Single-residue edits to a nanobody designed against a Microbacteriaceae antitoxin

The target is an antitoxin from Microbacteriaceae.

Target sequence: MTGSEPVPAKPFTRAPRTDRPRKDVSQENFLDSVDAIDAFLTHATSGGRDAFQRNSPAHASGSMAIIRAAALFETDEFADFLATTPIEVFTALRTMRNIASHSGYRAMNDEFFWVTLTTELPPHVNRWRLAAQASASS

Starting nanobody (VHH), numbered sequentially along the chain: QVQLQESGGGLVQPGGSLRLSCAASGFSFWISDMSWVRQAPGEGREWVSSIEAITGNTYYADSVKGRFTIARDNVKNTLYLLMDSLKSDDTAVYYCAREPEPGVFDSWGQGTQVTVSS

Computed backbone of the complex, before any changes:
């Protein structure tokens, strides 16, 4: 998933380089997604561990944070901004997304989920934001 | 690099209890499935217990079921093995291991000696 593949080939065309490269659109879309993920993380965790119960709005917000974070890796569009993410973190996000989408099938451990949302995921989200912002200033 | 450091072993009487700890660093412990493996003198290594990160599911060898409990603390990056009703057959060096696939162990600690003797 790293940026080892070039941007997928468009229908064959020799369009000239534009004065607004596709990176600008990708960057805006990426930062919008990061903003949404941050909002879901805040909603999931701001009421404390006691509010984070299965079937609560906080728990649902946590699920959305995971789903949105995993979705960032489903396109090559964002690969440069995600390049520093360890492969095991990406694999874990995909696994957690699959569990969250099939709720009632294989339950994610709630303490694992809480630690993910409060401790492990936020530093990655911050790195993603910084990487995208660094691209903007160049 | 991956570092796993076991502690908490010692000499205990039959029927006694011990708690082993494994401090983990150098890898993403919070997402890693982990296990305990032991090696008695002159024997091969024997799997004891495993715990999955995402699901929290636990697994035990038949020889320890009902007596041992595996647990993890993802905040402290620590794996535990709570051993109750210890028998002389439990005498071994206990290793903490990272288990990327069921039954496959790719990283080990130095081990901690558990001796069950009257």
């Amino acid at each position: 998933m790293t940026g080892s593949e070039p941007v997928p080939a468009k229908p064959f065309t020799r369009a000239p380089r534009t004065d607004r490269p596709r990176k600008d659109v990708s960057q805006e879309n990426f930062l919008d997604s990061v903003d949404a993920i941050d909002a879901f993380l805040t909603h999931a965790t701001s009421g404390g561990r006691d509010a984070f119960q299965r079937n609560s709005p906080a728990h649902a917000s946590g699920s959305m944070a995971i789903i949105r974070a995993a979705a960032l890796f489903e396109t090559d569009e964002f690969a440069d901004f995600l390049a520093t993410t360890p492969i095991e973190v990406f694999t874990a996000l995909r696994t957690m997304r699959n569990i969250a989408s099939h709720s009632g099938y294989r339950a994610m451990n709630d303490e694992f989920f809480w630690v993910t949302l409060t401790t492990e995921l936020p530093p990655h989200v911050n790195r993603w934001r910084l990487a995208a912002q660094a691209s903007a200033s160049s | 690099q991956v570092q796993l450091q076991e502690s908490g072993g010692g000499l205990v009487q039959p029927g006694g209890s011990l708690r082993l700890s494994c401090a983990a660093s150098g890898f993403s412990f919070w997402i890693s499935d982990m296990s305990w493996v032991r090696q008695a003198p002159g024997e091969g290594r024997e799997w004891v217990s495993s715990i999955e990160a995402i699901t929290g599911n636990t697994y035990y060898a038949d020889s320890v079921k009902g007596r041992f409990t595996i647990a993890r603390d993802n905040v402290k990056n620590t794996l535990y093995l709570l051993m109750d009703s210890l028998k002389s057959d439990d005498t071994a060096v206990y290793y903490c291991a990272r288990e990327p696939e069921p039954g496959v162990f790719d990283s080990w600690g130095q081990g901690t000696q558990v001796t069950v003797s009257s």

All effects described here are calculated at the interfaces of predicted structures, and neither structures nor outcomes are measured.

The first variant, G56K in the binder's CDR2, is disfavored by the calculation relative to the starting design. Glycine only grazes target N109, whereas lysine lies against it. The added contact does not explain the result, though the loop may depend on glycine's backbone freedom.

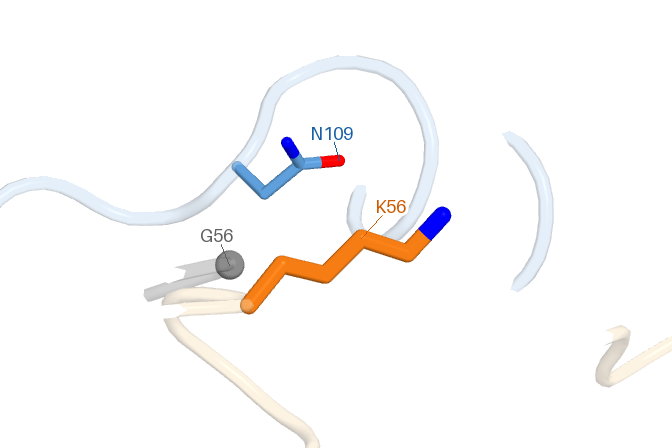
G56K is shown near target N109, with the old side chain gray, the new one orange and target residues blue, as in all close-ups. In every panel, a dashed line is a polar contact in that particular model; some don't hold up in repeat predictions, and the text doesn't count them.

The calculation also disfavors A53F, another CDR2 edit. Alanine makes marginal contact with target F112, and with phenylalanine the binder cannot be placed reliably. There may be too little room for an aromatic ring.

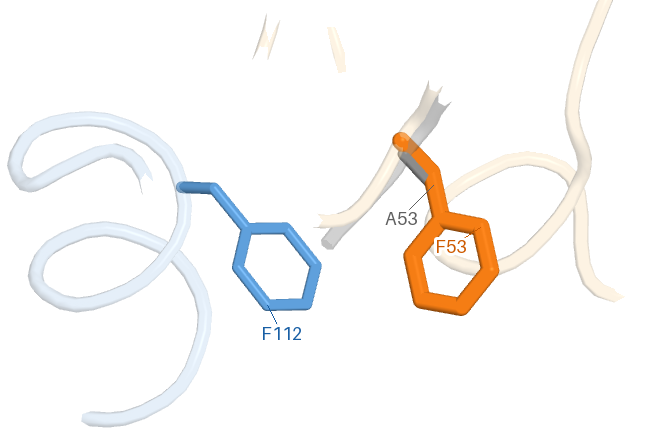
A53F is shown with target F112.

I54F, at the next binder position, is strongly disfavored. Isoleucine rests against target A92, T95, M96 and F112, a largely nonpolar helical surface, and its backbone forms a hydrogen bond with that of target N109. Phenylalanine gives no dependable model of the complex, which suggests that hydrophobicity alone is insufficient here.

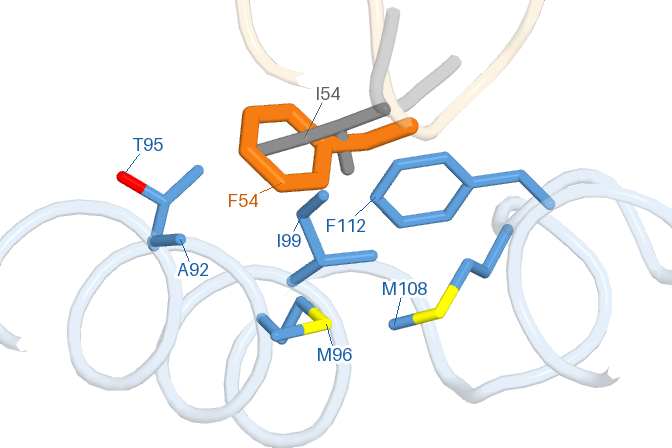
I54F is shown among target A92, T95, M96 and F112.

Shortening the same residue with I54V is disfavored. Valine keeps isoleucine's branching but has one carbon fewer, and the binder's placement again becomes uncertain. Since larger and smaller side chains both fare worse, the patch around target M96 and F112 probably requires a close match in shape.

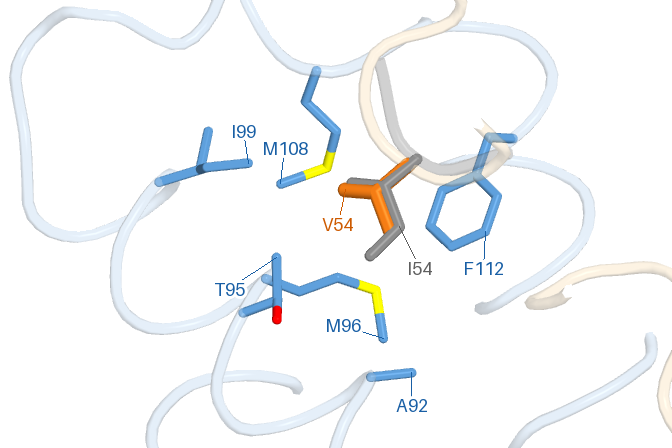
I54V is shown with target A92, T95, M96 and F112.

T55E in CDR2 is strongly favored by the calculation and is carried forward in the best design so far. Threonine only brushes target A107 and N109, while glutamate reaches target I99 and R106 and forms a salt bridge with the arginine. The gain plausibly reflects both length and charge, with the methylene groups covering nonpolar surface and the carboxylate meeting a positive partner.

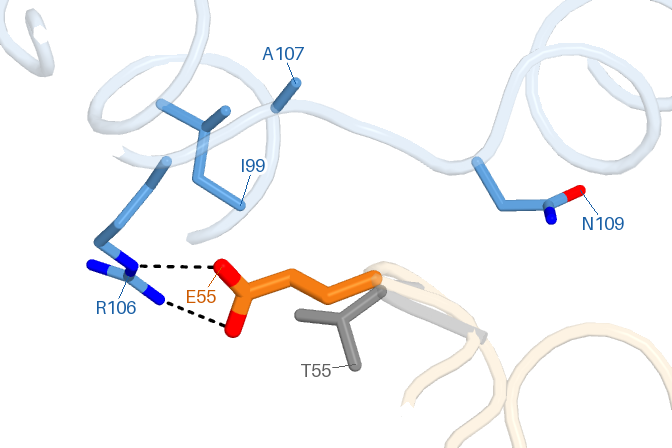
T55E is shown with target I99, R106, A107 and N109.

Against this new baseline, A53Q is strongly disfavored. Glutamine makes fuller contact with target F112 than alanine does. Elsewhere, binder I54 gains contact with target M108, while binder W30 loses contact with target M96. Accommodating the longer side chain may disturb the neighboring packing.

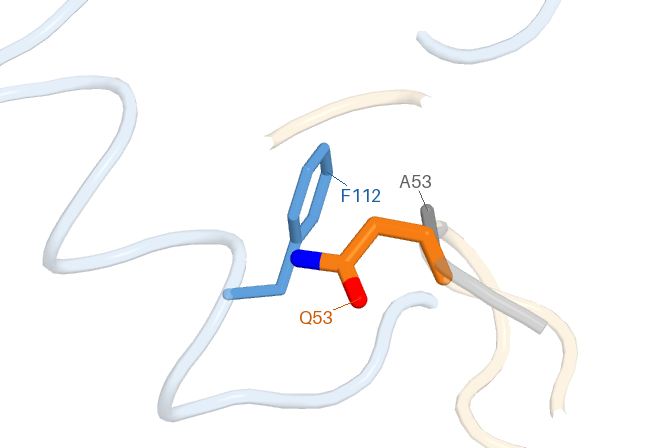
A53Q is shown beside target F112.

The calculation strongly disfavors E55F, which replaces the binder's new glutamate. Phenylalanine still meets target I99 and also lies against A107, but the salt bridge to target R106 disappears. Nonpolar contact appears to be a poor substitute for that charge pairing.

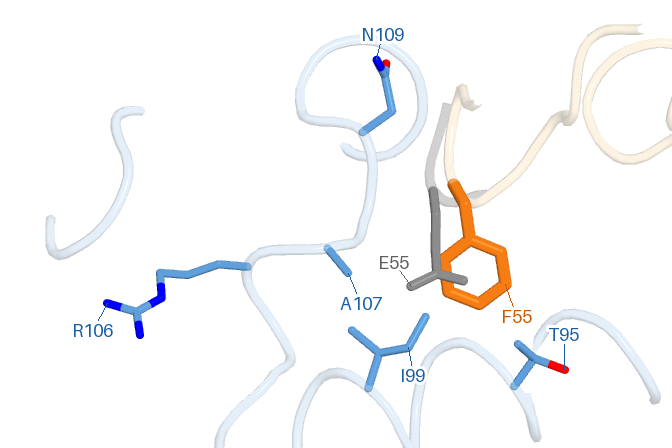
E55F is shown with target I99, R106 and A107.

I54V, now made in the design carrying T55E, is disfavored by a wide margin. Isoleucine's fit against target A92, T95, M96 and F112 again gives way to an unreliable model. The improvement at the adjacent position does not seem to relax the need for isoleucine.

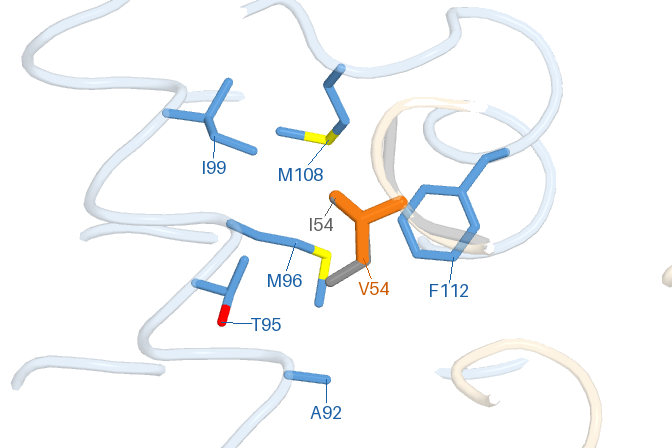
I54V is shown amid target A92, T95, M96 and F112.

S28P in CDR1 is neither favored nor disfavored, so the best design so far keeps serine. Proline turns a glancing contact with target E88 and V89 into closer packing. That contact may contribute little, or the constraint proline puts on the loop may offset it.

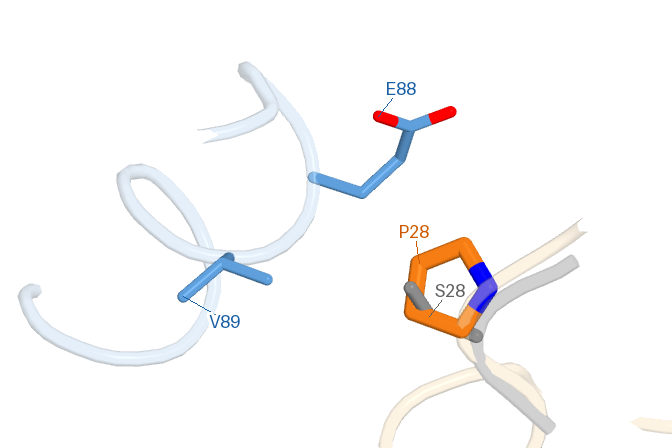
S28P is shown next to target E88 and V89.

The A53N variant is heavily disfavored. Like glutamine, asparagine sits against target F112, which alanine scarcely reaches. With an aromatic residue and two amides all faring worse, the simplest inference is that binder position 53 needs to stay small.

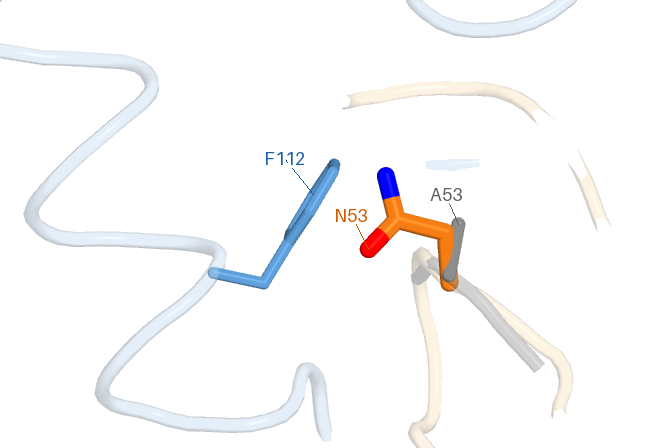
A53N is shown with target F112.

E55N is strongly disfavored by the calculation. The shorter, neutral asparagine loses the contact with target I99 and the salt bridge, and only skims target R106, A107 and N109. Together with threonine and phenylalanine, it points to a preference for reach combined with negative charge.

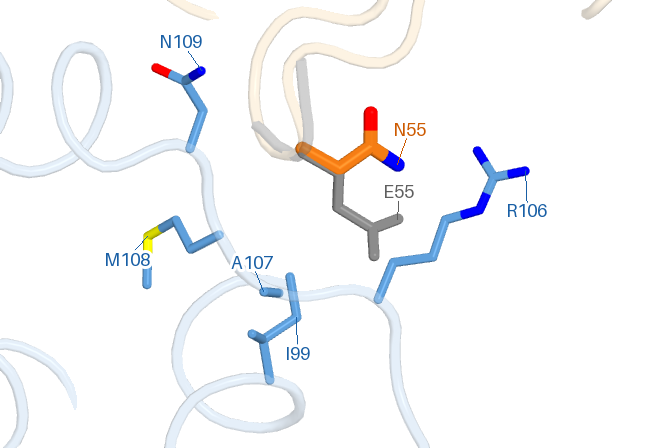
E55N is shown with target I99, R106, A107 and N109.

In CDR1, the calculation strongly disfavors I31Y. Isoleucine contacts target E88, V89, A92 and F112. Tyrosine gives up F112, extends to target M96, T116 and E120, and forms hydrogen bonds to the target backbone at E120 and L121. The binder also shifts, and its S28 gains a backbone hydrogen bond to target E88. Binder W30 gains contact with target V115 and a hydrogen bond to T116, but loses its packing against M96 and T116 and its hydrogen bond to E120. This rearrangement may cost more than the tyrosine adds.

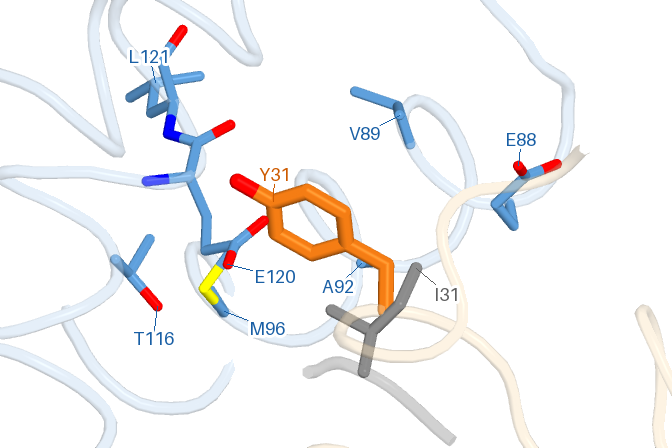
I31Y is shown with target E88, V89, A92, M96, T116, E120 and L121.

I54S is also strongly disfavored. Serine is small and polar, poorly suited to the surface around target M96 and F112 that isoleucine covers, and no trustworthy arrangement of the complex emerges. This fits a need for both nonpolar character and the appropriate shape.

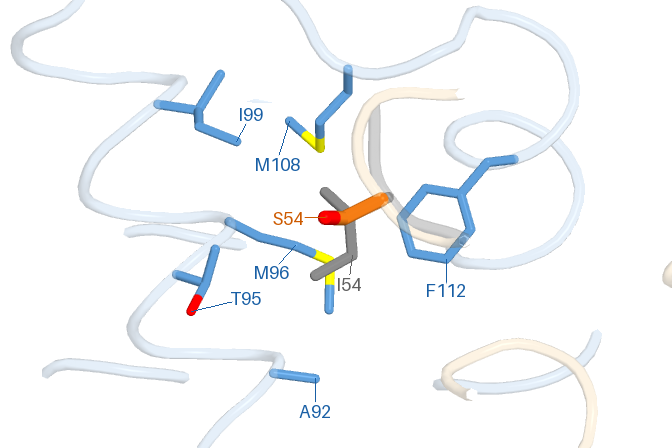
I54S is laid onto the earlier design's pose, with target A92, T95, M96 and F112.

The aromatic exchange W30Y in CDR1 is disfavored by a large margin. Tryptophan spans target M96, F112, T116 and E120 and forms a hydrogen bond with E120. With tyrosine, the binder's position is uncertain, perhaps because the smaller, rigid ring cannot satisfy the packing and the hydrogen bond together.

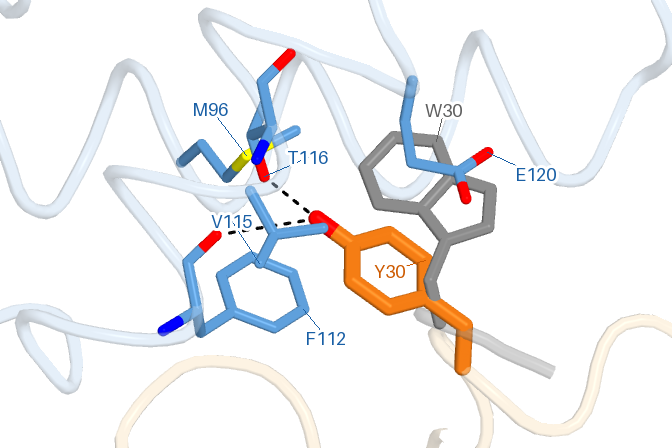
W30Y is shown with target M96, F112, T116 and E120.

The calculation weighs heavily against I31K. Isoleucine's contacts with target E88, V89, A92 and F112 give way to a complex that cannot be modelled with confidence. Although E88 offers a possible charge partner, the rest of this patch is nonpolar and probably suits a compact hydrophobic residue better than lysine or tyrosine.

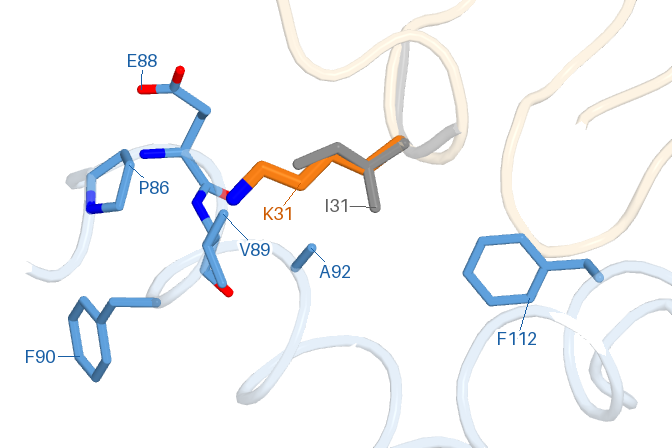
I31K is laid onto the earlier design's pose, with target E88, V89, A92 and F112.

W30R is favored by the calculation and joins T55E in the best design so far. Arginine loses tryptophan's contact with target M96 but lies along target F112, V115 and T116. It forms hydrogen bonds with T116 and the F112 backbone, and a salt bridge replaces the hydrogen bond to target E120. The binder shifts, so that its S28 gains a backbone hydrogen bond to target E88 and a hydrogen bond to E120, and its I31 also reaches E120. Binder I54 loses its backbone bond to target N109. Unlike tyrosine, arginine may have the length and flexibility to follow this helix while pairing with its acidic residue.

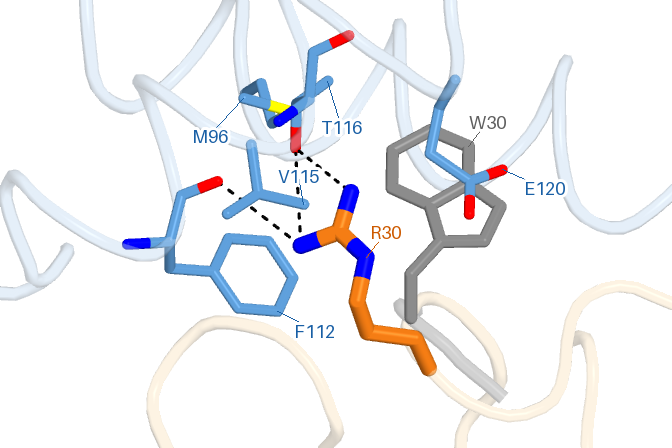
W30R is shown with target M96, F112, V115, T116 and E120.

The best design overall carries W30R and T55E. The calculation strongly favors it over the starting design, and its interface is predicted with moderate confidence.

Final sequence: QVQLQESGGGLVQPGGSLRLSCAASGFSFRISDMSWVRQAPGEGREWVSSIEAIEGNTYYADSVKGRFTIARDNVKNTLYLLMDSLKSDDTAVYYCAREPEPGVFDSWGQGTQVTVSS

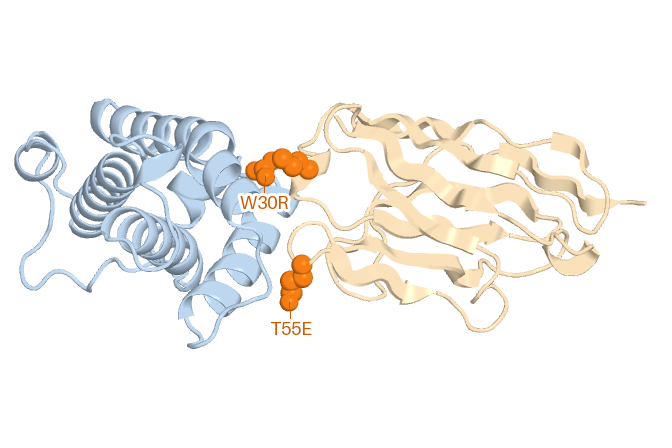
The final complex is shown with the target pale blue, the binder pale orange and the side chains changed by W30R and T55E as orange spheres.

For this target, the predictions favor a binder that covers the nonpolar helical surface with closely fitting aliphatic residues and flanks them with charged ones. Binder I54 covers target A92, T95, M96, M108 and F112, while binder I31 meets target E88, V89, A92 and E120. Binder position 30 does best with arginine, which pairs with target E120, and position 55 with glutamate. In the final model, however, E55 lies against target I99 and A107 without its earlier salt bridge to R106, so the importance of that pairing is uncertain. In CDR3, binder R98 and E101 form salt bridges with target E88 and R94, respectively, though no variant tests them.

The predictions also favor keeping alanine at binder position 53 and glycine at 56, while position 28 tolerates proline in the one background tested. They argue against larger residues at 53, changes in size or polarity at 54, tyrosine or lysine at 31, tyrosine at 30, and the neutral residues tried at 55. Added contact alone is a poor guide, particularly when it displaces a neighboring side chain.